A small helical protein with exposed loops poses a mixed chemical problem: a binder must cover nonpolar surface while replacing the hydrogen bonds that polar groups would otherwise make with water. Here the target is a transcription factor, possibly one domain of it, and the binder is a nanobody.

Target sequence: MIQGMETEQRVDLLLSLTNVRSESQISALKRHFVDGLNASACAAFEGIPESNFQRVIDRVQEVDAKIEQIKDLDWARFKSEK

Starting nanobody: QVQLQESGGGLVQPGGSLRLSCAASGLTYTRSVWSWYRQAPGKERELVATTSARGDRPQYADSVKGRFTISRDNAKNTVSLQMNSLKPEDTAVYYCNLNAFDYYGSADYWGQGTQVTVSS

The predicted pose of the binder on its target:
């Protein structure tokens, strides 16, 4: 996931693959990935510890990385079948 | 090299107004978010206001909502903070921050600060 480049829809889909339920953490993620605020600003606006927010970022980035690996495997399979 | 320069600070009476400005030099065309932070003596630096990457969703600390307005001018590489209805609690050094980012990472740039003093 790229800071300021994501849609709320994509963030919501990624969150659905996690156990993250805190409304402040979810709102902070959207400030970061949709609106483009840096992590410290996002945590400050939501009144949450930055270290806790960083763990949530790392969680959704881990899920996103696995999704990208699956997409890469599917793309490699597509190219090899040609 | 990116450098930021704040201006517009000063002494003002409670209820007064000030407009802070910050200009960037050496900035290339990257995605960026401008912010204003403030730090009072003996306190930690706190976020006051920020733009969004698209420029359409400014965000504010609760303590300044309705009194402060952040705006940016991408053509001039500047950000402003209009501060109305100033209170003694707003006394601080105000810093502009530019977070520039792309697909490969991000960098933070900080100004040197400008003093705002609100005294009766």
């Amino acid at each position: 996931m790229i800071q300021g480049m994501e849609t709320e829809q994509r963030v919501d889909l990624l969150l659905s693959l996690t156990n993250v339920r805190s409304e402040s953490q979810i709102s902070a993620l959207k400030r970061h990935f949709v609106d483009g605020l840096n992590a410290s600003a996002c945590a400050a606006f939501e009144g949450i510890p930055e270290s806790n927010f960083q763990r949530v970022i790392d969680r959704v980035q881990e899920v996103d990385a696995k999704i990208e690996q699956i997409k890469d495997l599917d793309w490699a399979r597509f190219k090899s079948e040609k | 090299q990116v450098q930021l320069q704040e201006s517009g600070g000063g002494l003002v009476q409670p209820g007064g107004s000030l407009r802070l400005s910050c200009a960037a030099s050496g900035l290339t065309y990257t995605r960026s978010v401008w912010s204003w932070y403030r730090q009072a003596p003996g306190k930690e630096r706190e976020l006051v206001a920020t733009t969004s990457a698209r420029g359409d969703r400014p965000q504010y600390a609760d303590s300044v909502k309705g009194r402060f307005t952040i705006s940016r001018d991408n053509a001039k590489n500047t950000v402003s903070l209009q501060m109305n209805s100033l209170k003694p609690e707003d006394t601080a050094v105000y810093y502009c921050n530019l977070n520039a980012f792309d697909y490969y990472g991000s960098a933070d740039y900080w100004g040197q600060g400008t003093q705002v003093t609100v005294s009766s």

On the target, R31, D35, A41 and F45 lie in helices, while I2, Q3, M5, G36, L37 and N38 lie in loops. Numbering runs sequentially along each chain, without an antibody scheme. Each round edits the baseline, the best design so far. All structures and binding effects are computed estimates that await experimental confirmation.

## Round 1: positions 57 and 59

Carrying R57→H and Q59→L in CDR2, the binder is predicted to bind less well than the baseline. R57 forms a salt bridge with target D35, while Q59 hydrogen-bonds to target R31 and D35 and touches L37 and F45. The variant has no reliable placement, perhaps because D35 loses both partners at once.

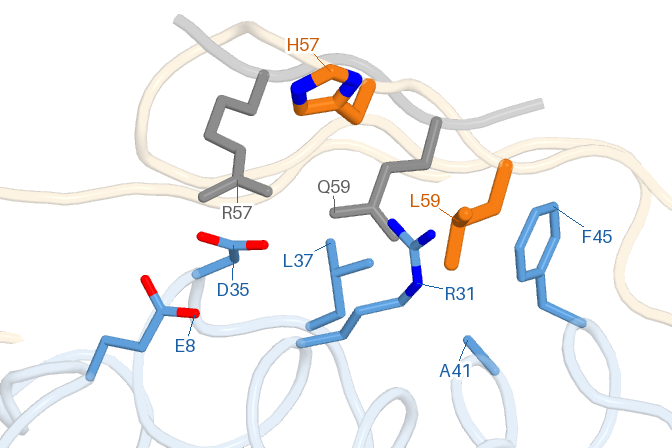
Q59→L and R57→H near target R31, D35 and F45, with old side chains gray, new ones orange and target residues blue. These views use one predicted model apiece and draw its polar contacts as dashes; a bond that most other predictions lack is treated as absent in the text.

## Round 2: positions 53 and 99

For A53→S in CDR2 and N99→D in CDR3, the prediction is poorer binding. A53 shares a backbone hydrogen bond with target D35, and N99 hydrogen-bonds to target Q3. The new arrangement is uncertain, but aspartate lacks asparagine's donor group, which may matter.

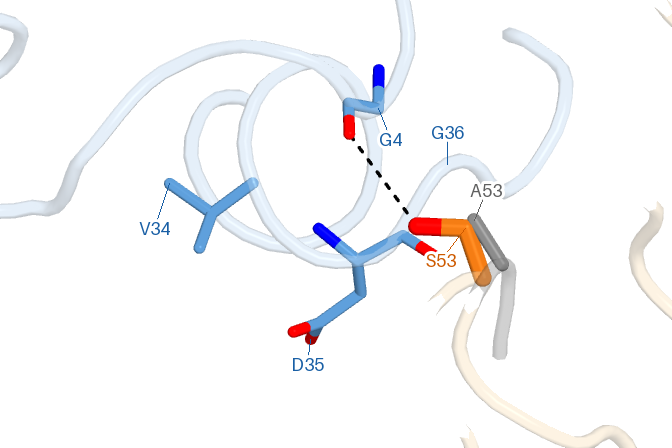
A53→S beside target G4, D35 and G36.

## Round 3: positions 53 and 101

The binder with A53→S and F101→V is expected to underperform the baseline. The CDR3 ring of F101 rests against target Q3, and valine offers less surface. With no dependable model of the complex, serine's share of the loss stays unknown.

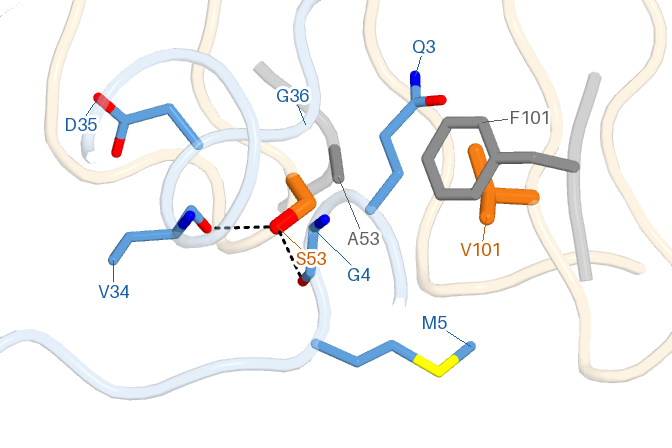
A53→S and F101→V near target Q3, G4 and D35.

## Round 4: positions 53 and 54

With A53→H and R54→V, predicted binding is impaired. R54, in CDR2, has no steady contact to lose, and histidine could in principle keep A53's backbone bond to target D35. The variant's position is unresolved, and the contacts do not explain the result.

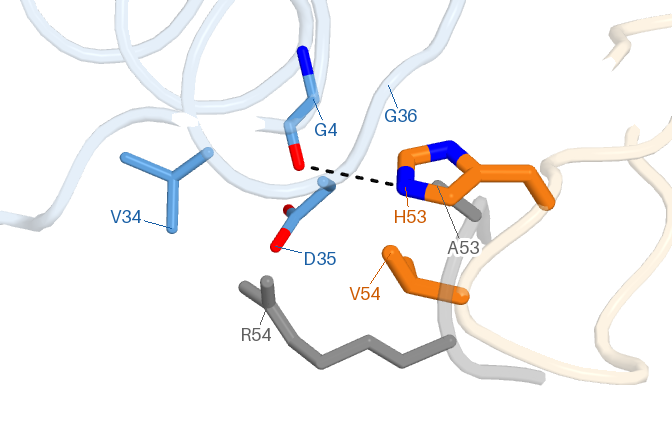
A53→H and R54→V near target G4, V34 and D35.

## Round 5: positions 33 and 108

The computed verdict on V33→L in CDR1 and D108→N in CDR3 is weaker binding. V33 lies against target G36, whereas D108 only grazes target N38. Glycine lets a partner approach the backbone closely, so a longer leucine may crowd it, though no trustworthy structure confirms this.

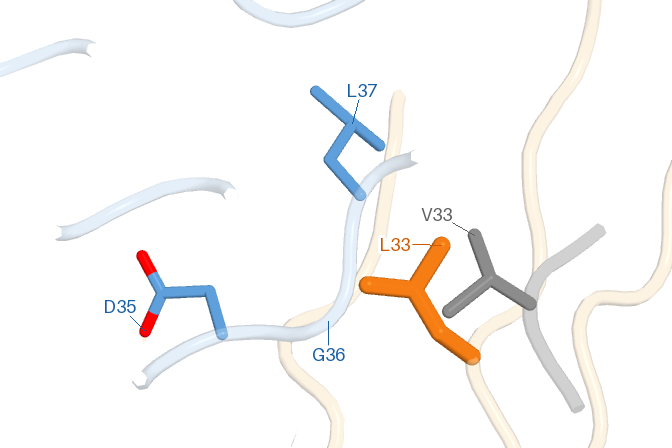
V33→L beside target D35, G36 and L37.

## Round 6: positions 52 and 57

The binder with S52→N and R57→H trails the baseline in predicted binding. Both CDR2 residues meet target D35, serine by close contact and arginine by its salt bridge. Enlarging one and largely neutralizing the other may disturb this arrangement, but the variant cannot be placed with confidence.

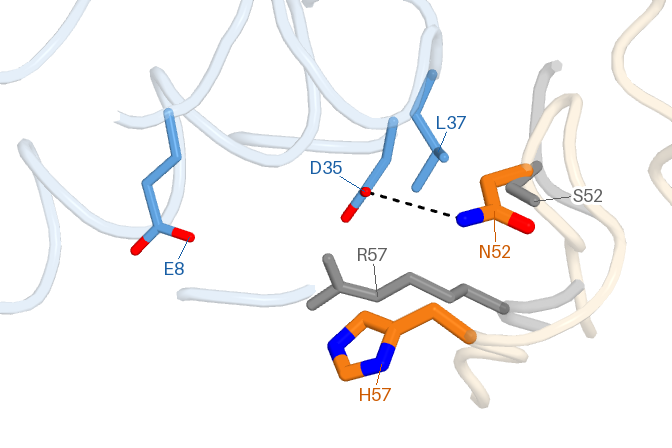
S52→N and R57→H near target D35 and L37.

## Round 7: positions 53 and 106

Carrying A53→R and S106→R, the binder is modelled as binding more weakly. A53 bonds to target D35 through its backbone, and S106 in CDR3 merely brushes target Q3. Two long, charged side chains could be costly to accommodate, although the model is too uncertain to locate them.

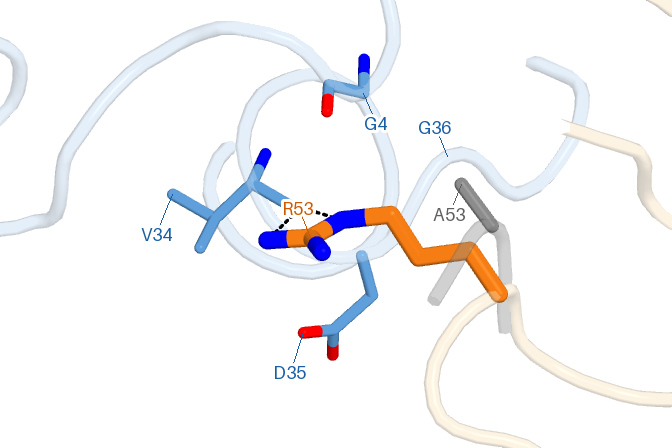
A53→R beside target G4, D35 and G36.

## Round 8: positions 33 and 59

For V33→A and Q59→L, the prediction is greatly improved binding, and both edits enter the baseline. A33 meets target L37 where valine met G36. L59 gives up glutamine's hydrogen bonds and lies against target R31, L37 and F45, a surface suited to leucine because even arginine has a hydrocarbon stem.

Neighbors shift too. Binder T50 trades target F45 for A41, S52 trades D35 for L37, A53 loses its backbone bond, and N97 gains a hydrogen bond to target N38. Since leucine also appears in round 1, its value may depend on the smaller residue at 33 or on retaining R57.

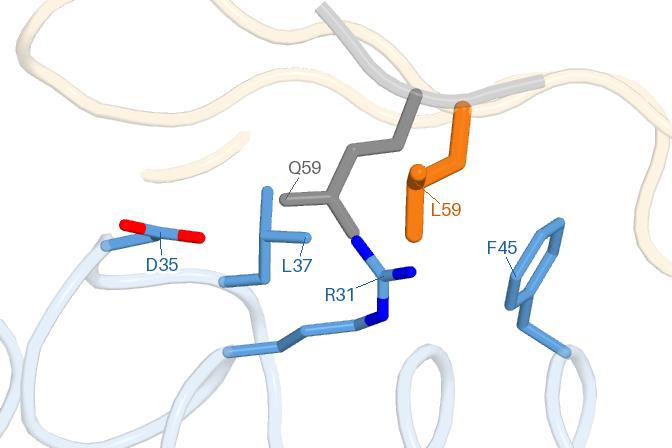
Q59→L among target R31, D35, L37 and F45.

## Round 9: positions 53 and 57

The binder with A53→F and R57→H is predicted to outbind the baseline, and replaces it. A53 now has no steady contact, whereas F53 reaches target G4 and G36, whose exposed backbone can suit a flat ring. Binder R54 also gains a hydrogen bond to the G4 backbone. H57 makes no steady contact, but R57 was by now only skimming target D35, which may explain why this edit is affordable here.

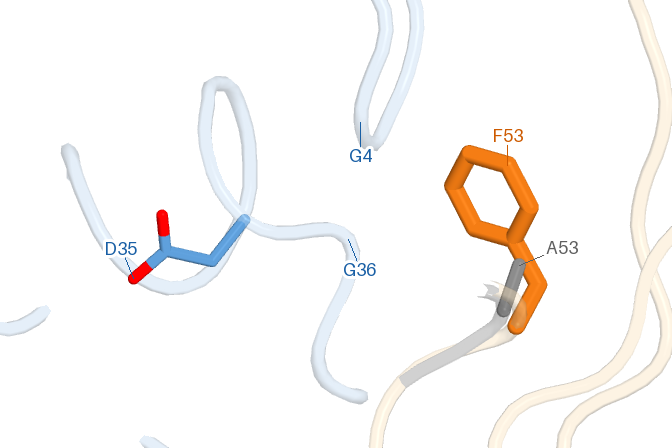
A53→F beside target G4, D35 and G36.

## Round 10: positions 99 and 103

With N99→T and Y103→V in CDR3, predicted binding falls far below the baseline. N99 hydrogen-bonds to target Q3 and touches N38, while Y103 covers target I2. No reliable complex emerges, and the shorter, branched replacements may simply fail to reach.

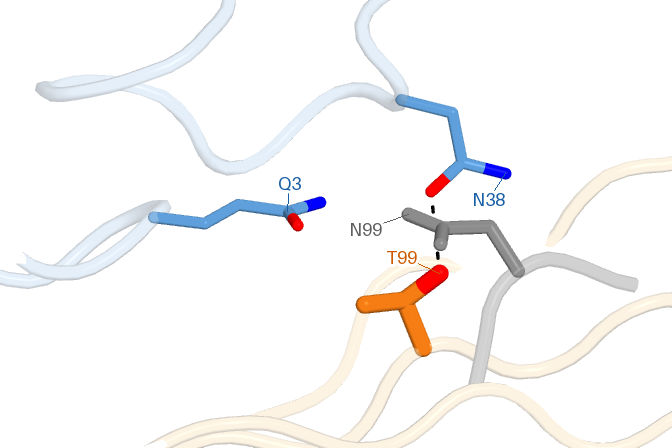
N99→T beside target Q3 and N38.

## Round 11: positions 31 and 53

For R31→Y in CDR1 and F53→Y, predicted binding is about unchanged, so the baseline stays. Binder Y31 touches target M5 as arginine does. Y53 keeps the contacts with target G4 and G36 and adds a hydrogen bond to the G4 backbone, which may only repay the cost of stripping water from its hydroxyl.

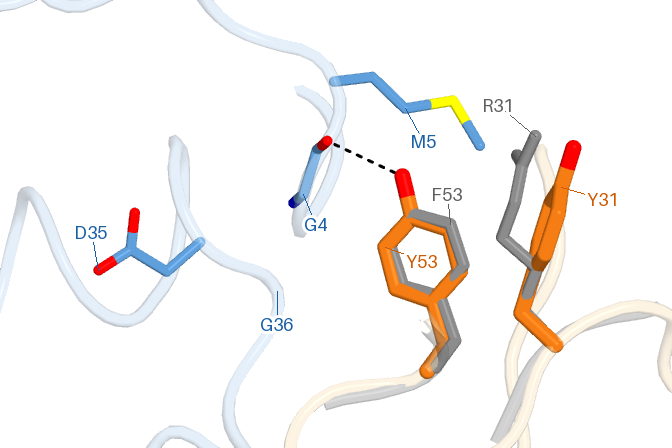
F53→Y and R31→Y near target G4, M5 and G36.

## Round 12: positions 101 and 108

The binder with F101→R and D108→P is expected to fall far short of the baseline. F101 leans on target Q3, and D108 now hydrogen-bonds to target N38. Arginine replaces a ring with a flexible cation, while proline cannot make that bond and restricts the backbone. Either could explain the variant's uncertain placement.

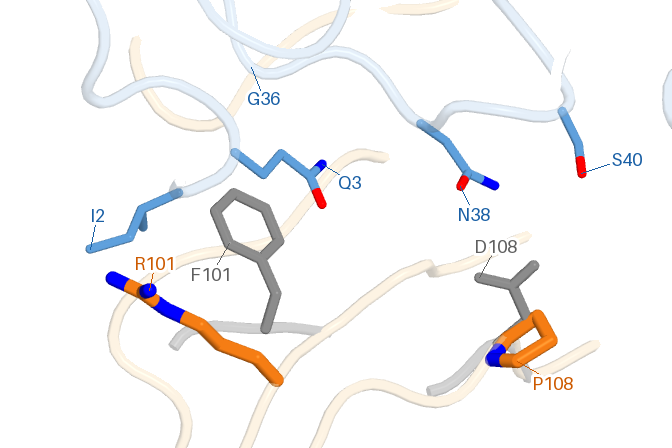
F101→R and D108→P near target Q3 and N38, with the variant overlaid on the earlier design's pose.

## Round 13: positions 52 and 59

Carrying S52→H and L59→K, the binder is severely impaired in predicted binding. S52 sits against target G36, where histidine may be too bulky. Lysine would bring a charge onto target L37 and F45, beside the like-charged target R31. Both explanations are tentative, as the model settles on no clear arrangement.

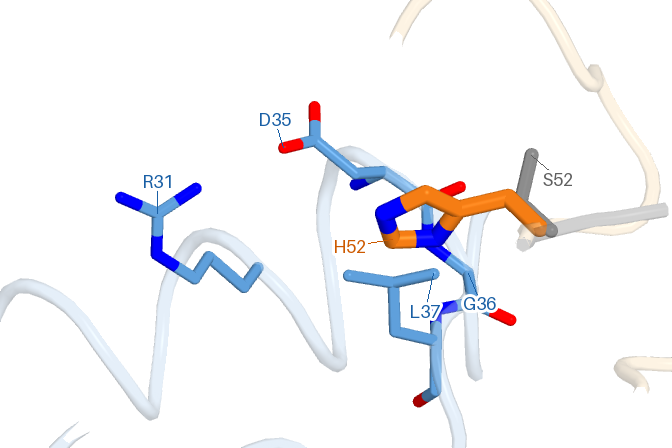
S52→H near target D35, G36 and L37, with the variant superimposed on the earlier design's pose.

## Round 14: positions 31 and 53

The computed result for R31→Y and F53→M is essentially unaffected binding, and neither is kept. Binder Y31 again touches target M5, while M53 contacts target G4 and M5 instead of G4 and G36. Taken with round 11, this suggests that position 53 does not require a ring.

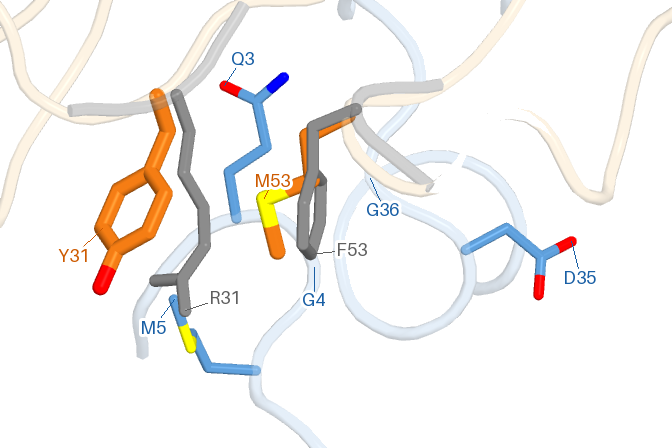
F53→M and R31→Y near target G4, M5 and G36.

## Round 15: positions 54 and 108

The binder with R54→S and D108→T is predicted to underperform the baseline by a wide margin. R54 hydrogen-bonds to target G4 and D35, and D108 to target N38. The uncharged replacements may be too short for these bonds, though their positions cannot be established.

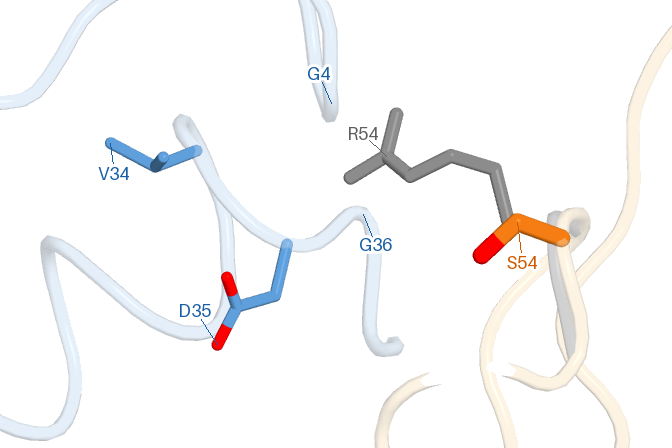
R54→S near target G4 and D35, with the variant overlaid on the earlier design's pose.

## Round 16: positions 58 and 101

With P58→T in CDR2 and F101→Y, predicted binding improves, and both edits are carried forward. Neither residue at 58 steadily contacts the target, and Y101 rests against target Q3 as phenylalanine does. Binder Y103 gains contact with target M5, while F53 leaves G4 and G36 and R54 loses its bond to G4. Removing proline may let the backbone adjust, but the contacts do not clearly explain the gain.

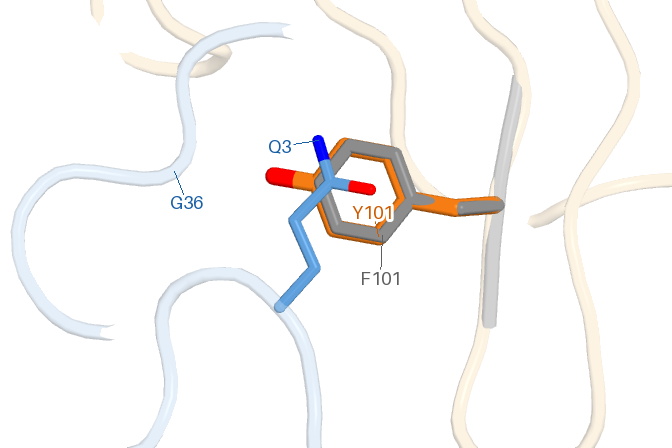
F101→Y beside target Q3 and G36.

## Round 17: positions 59 and 101

For L59→Q and Y101→F, the prediction is much poorer binding. Q59 hydrogen-bonds to target R31 and touches F45 but loses L37, while F101 keeps the contact with target Q3. Binder A33 also loses L37 and Y103 loses M5, although T50 regains F45 and F53 regains G4 and G36. Because earlier baselines accommodate F101, uncovering L37 is the likelier cause.

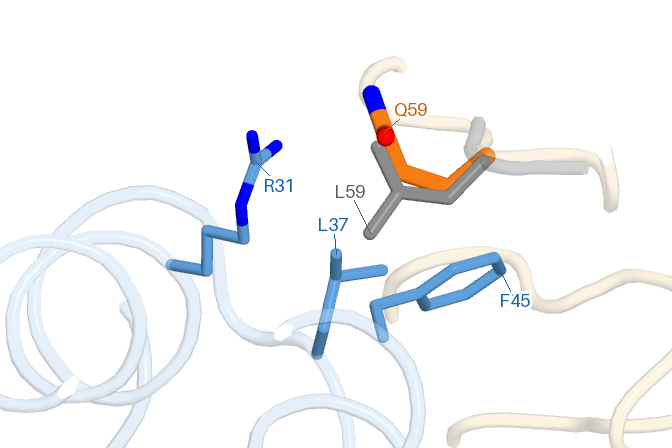
L59→Q among target R31, L37 and F45.

## What the target favors

The best design comes from round 16 and carries V33→A, A53→F, R57→H, P58→T, Q59→L and F101→Y. It is predicted to bind far better than the starting nanobody, with a confidently modelled interface.

Final sequence: QVQLQESGGGLVQPGGSLRLSCAASGLTYTRSAWSWYRQAPGKERELVATTSFRGDHTLYADSVKGRFTISRDNAKNTVSLQMNSLKPEDTAVYYCNLNAYDYYGSADYWGQGTQVTVSS

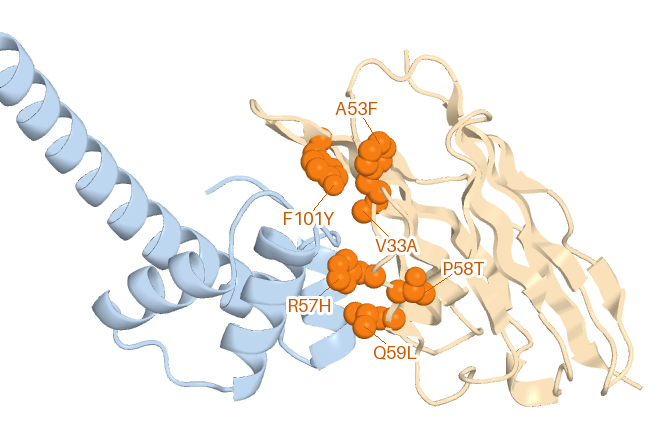
The final complex, with the target pale blue, the binder pale orange and side chains that differ from the start as orange spheres.

The predictions favor close, largely nonpolar coverage of target L37, A41, A44 and F45. Binder L47 and T50 provide part of it, completed by a small alanine at 33 paired with leucine at 59. H57 touches target D35 without the original salt bridge.

In CDR3, they favor keeping hydrogen-bonding side chains, with N97 and D108 facing target N38 and N99 facing Q3. Aromatic rings suit 101, against target Q3, and 103, against I2 and M5. Binder positions 31 and 53 appear more tolerant in the later designs.

The predictions argue against lysine or a return to glutamine at 59, added bulk at 33 or 52, loss of the CDR3 rings, and replacement of R54, N99 or D108. Because every edit is tested in a pair, these preferences remain inferences that depend on the surrounding residues.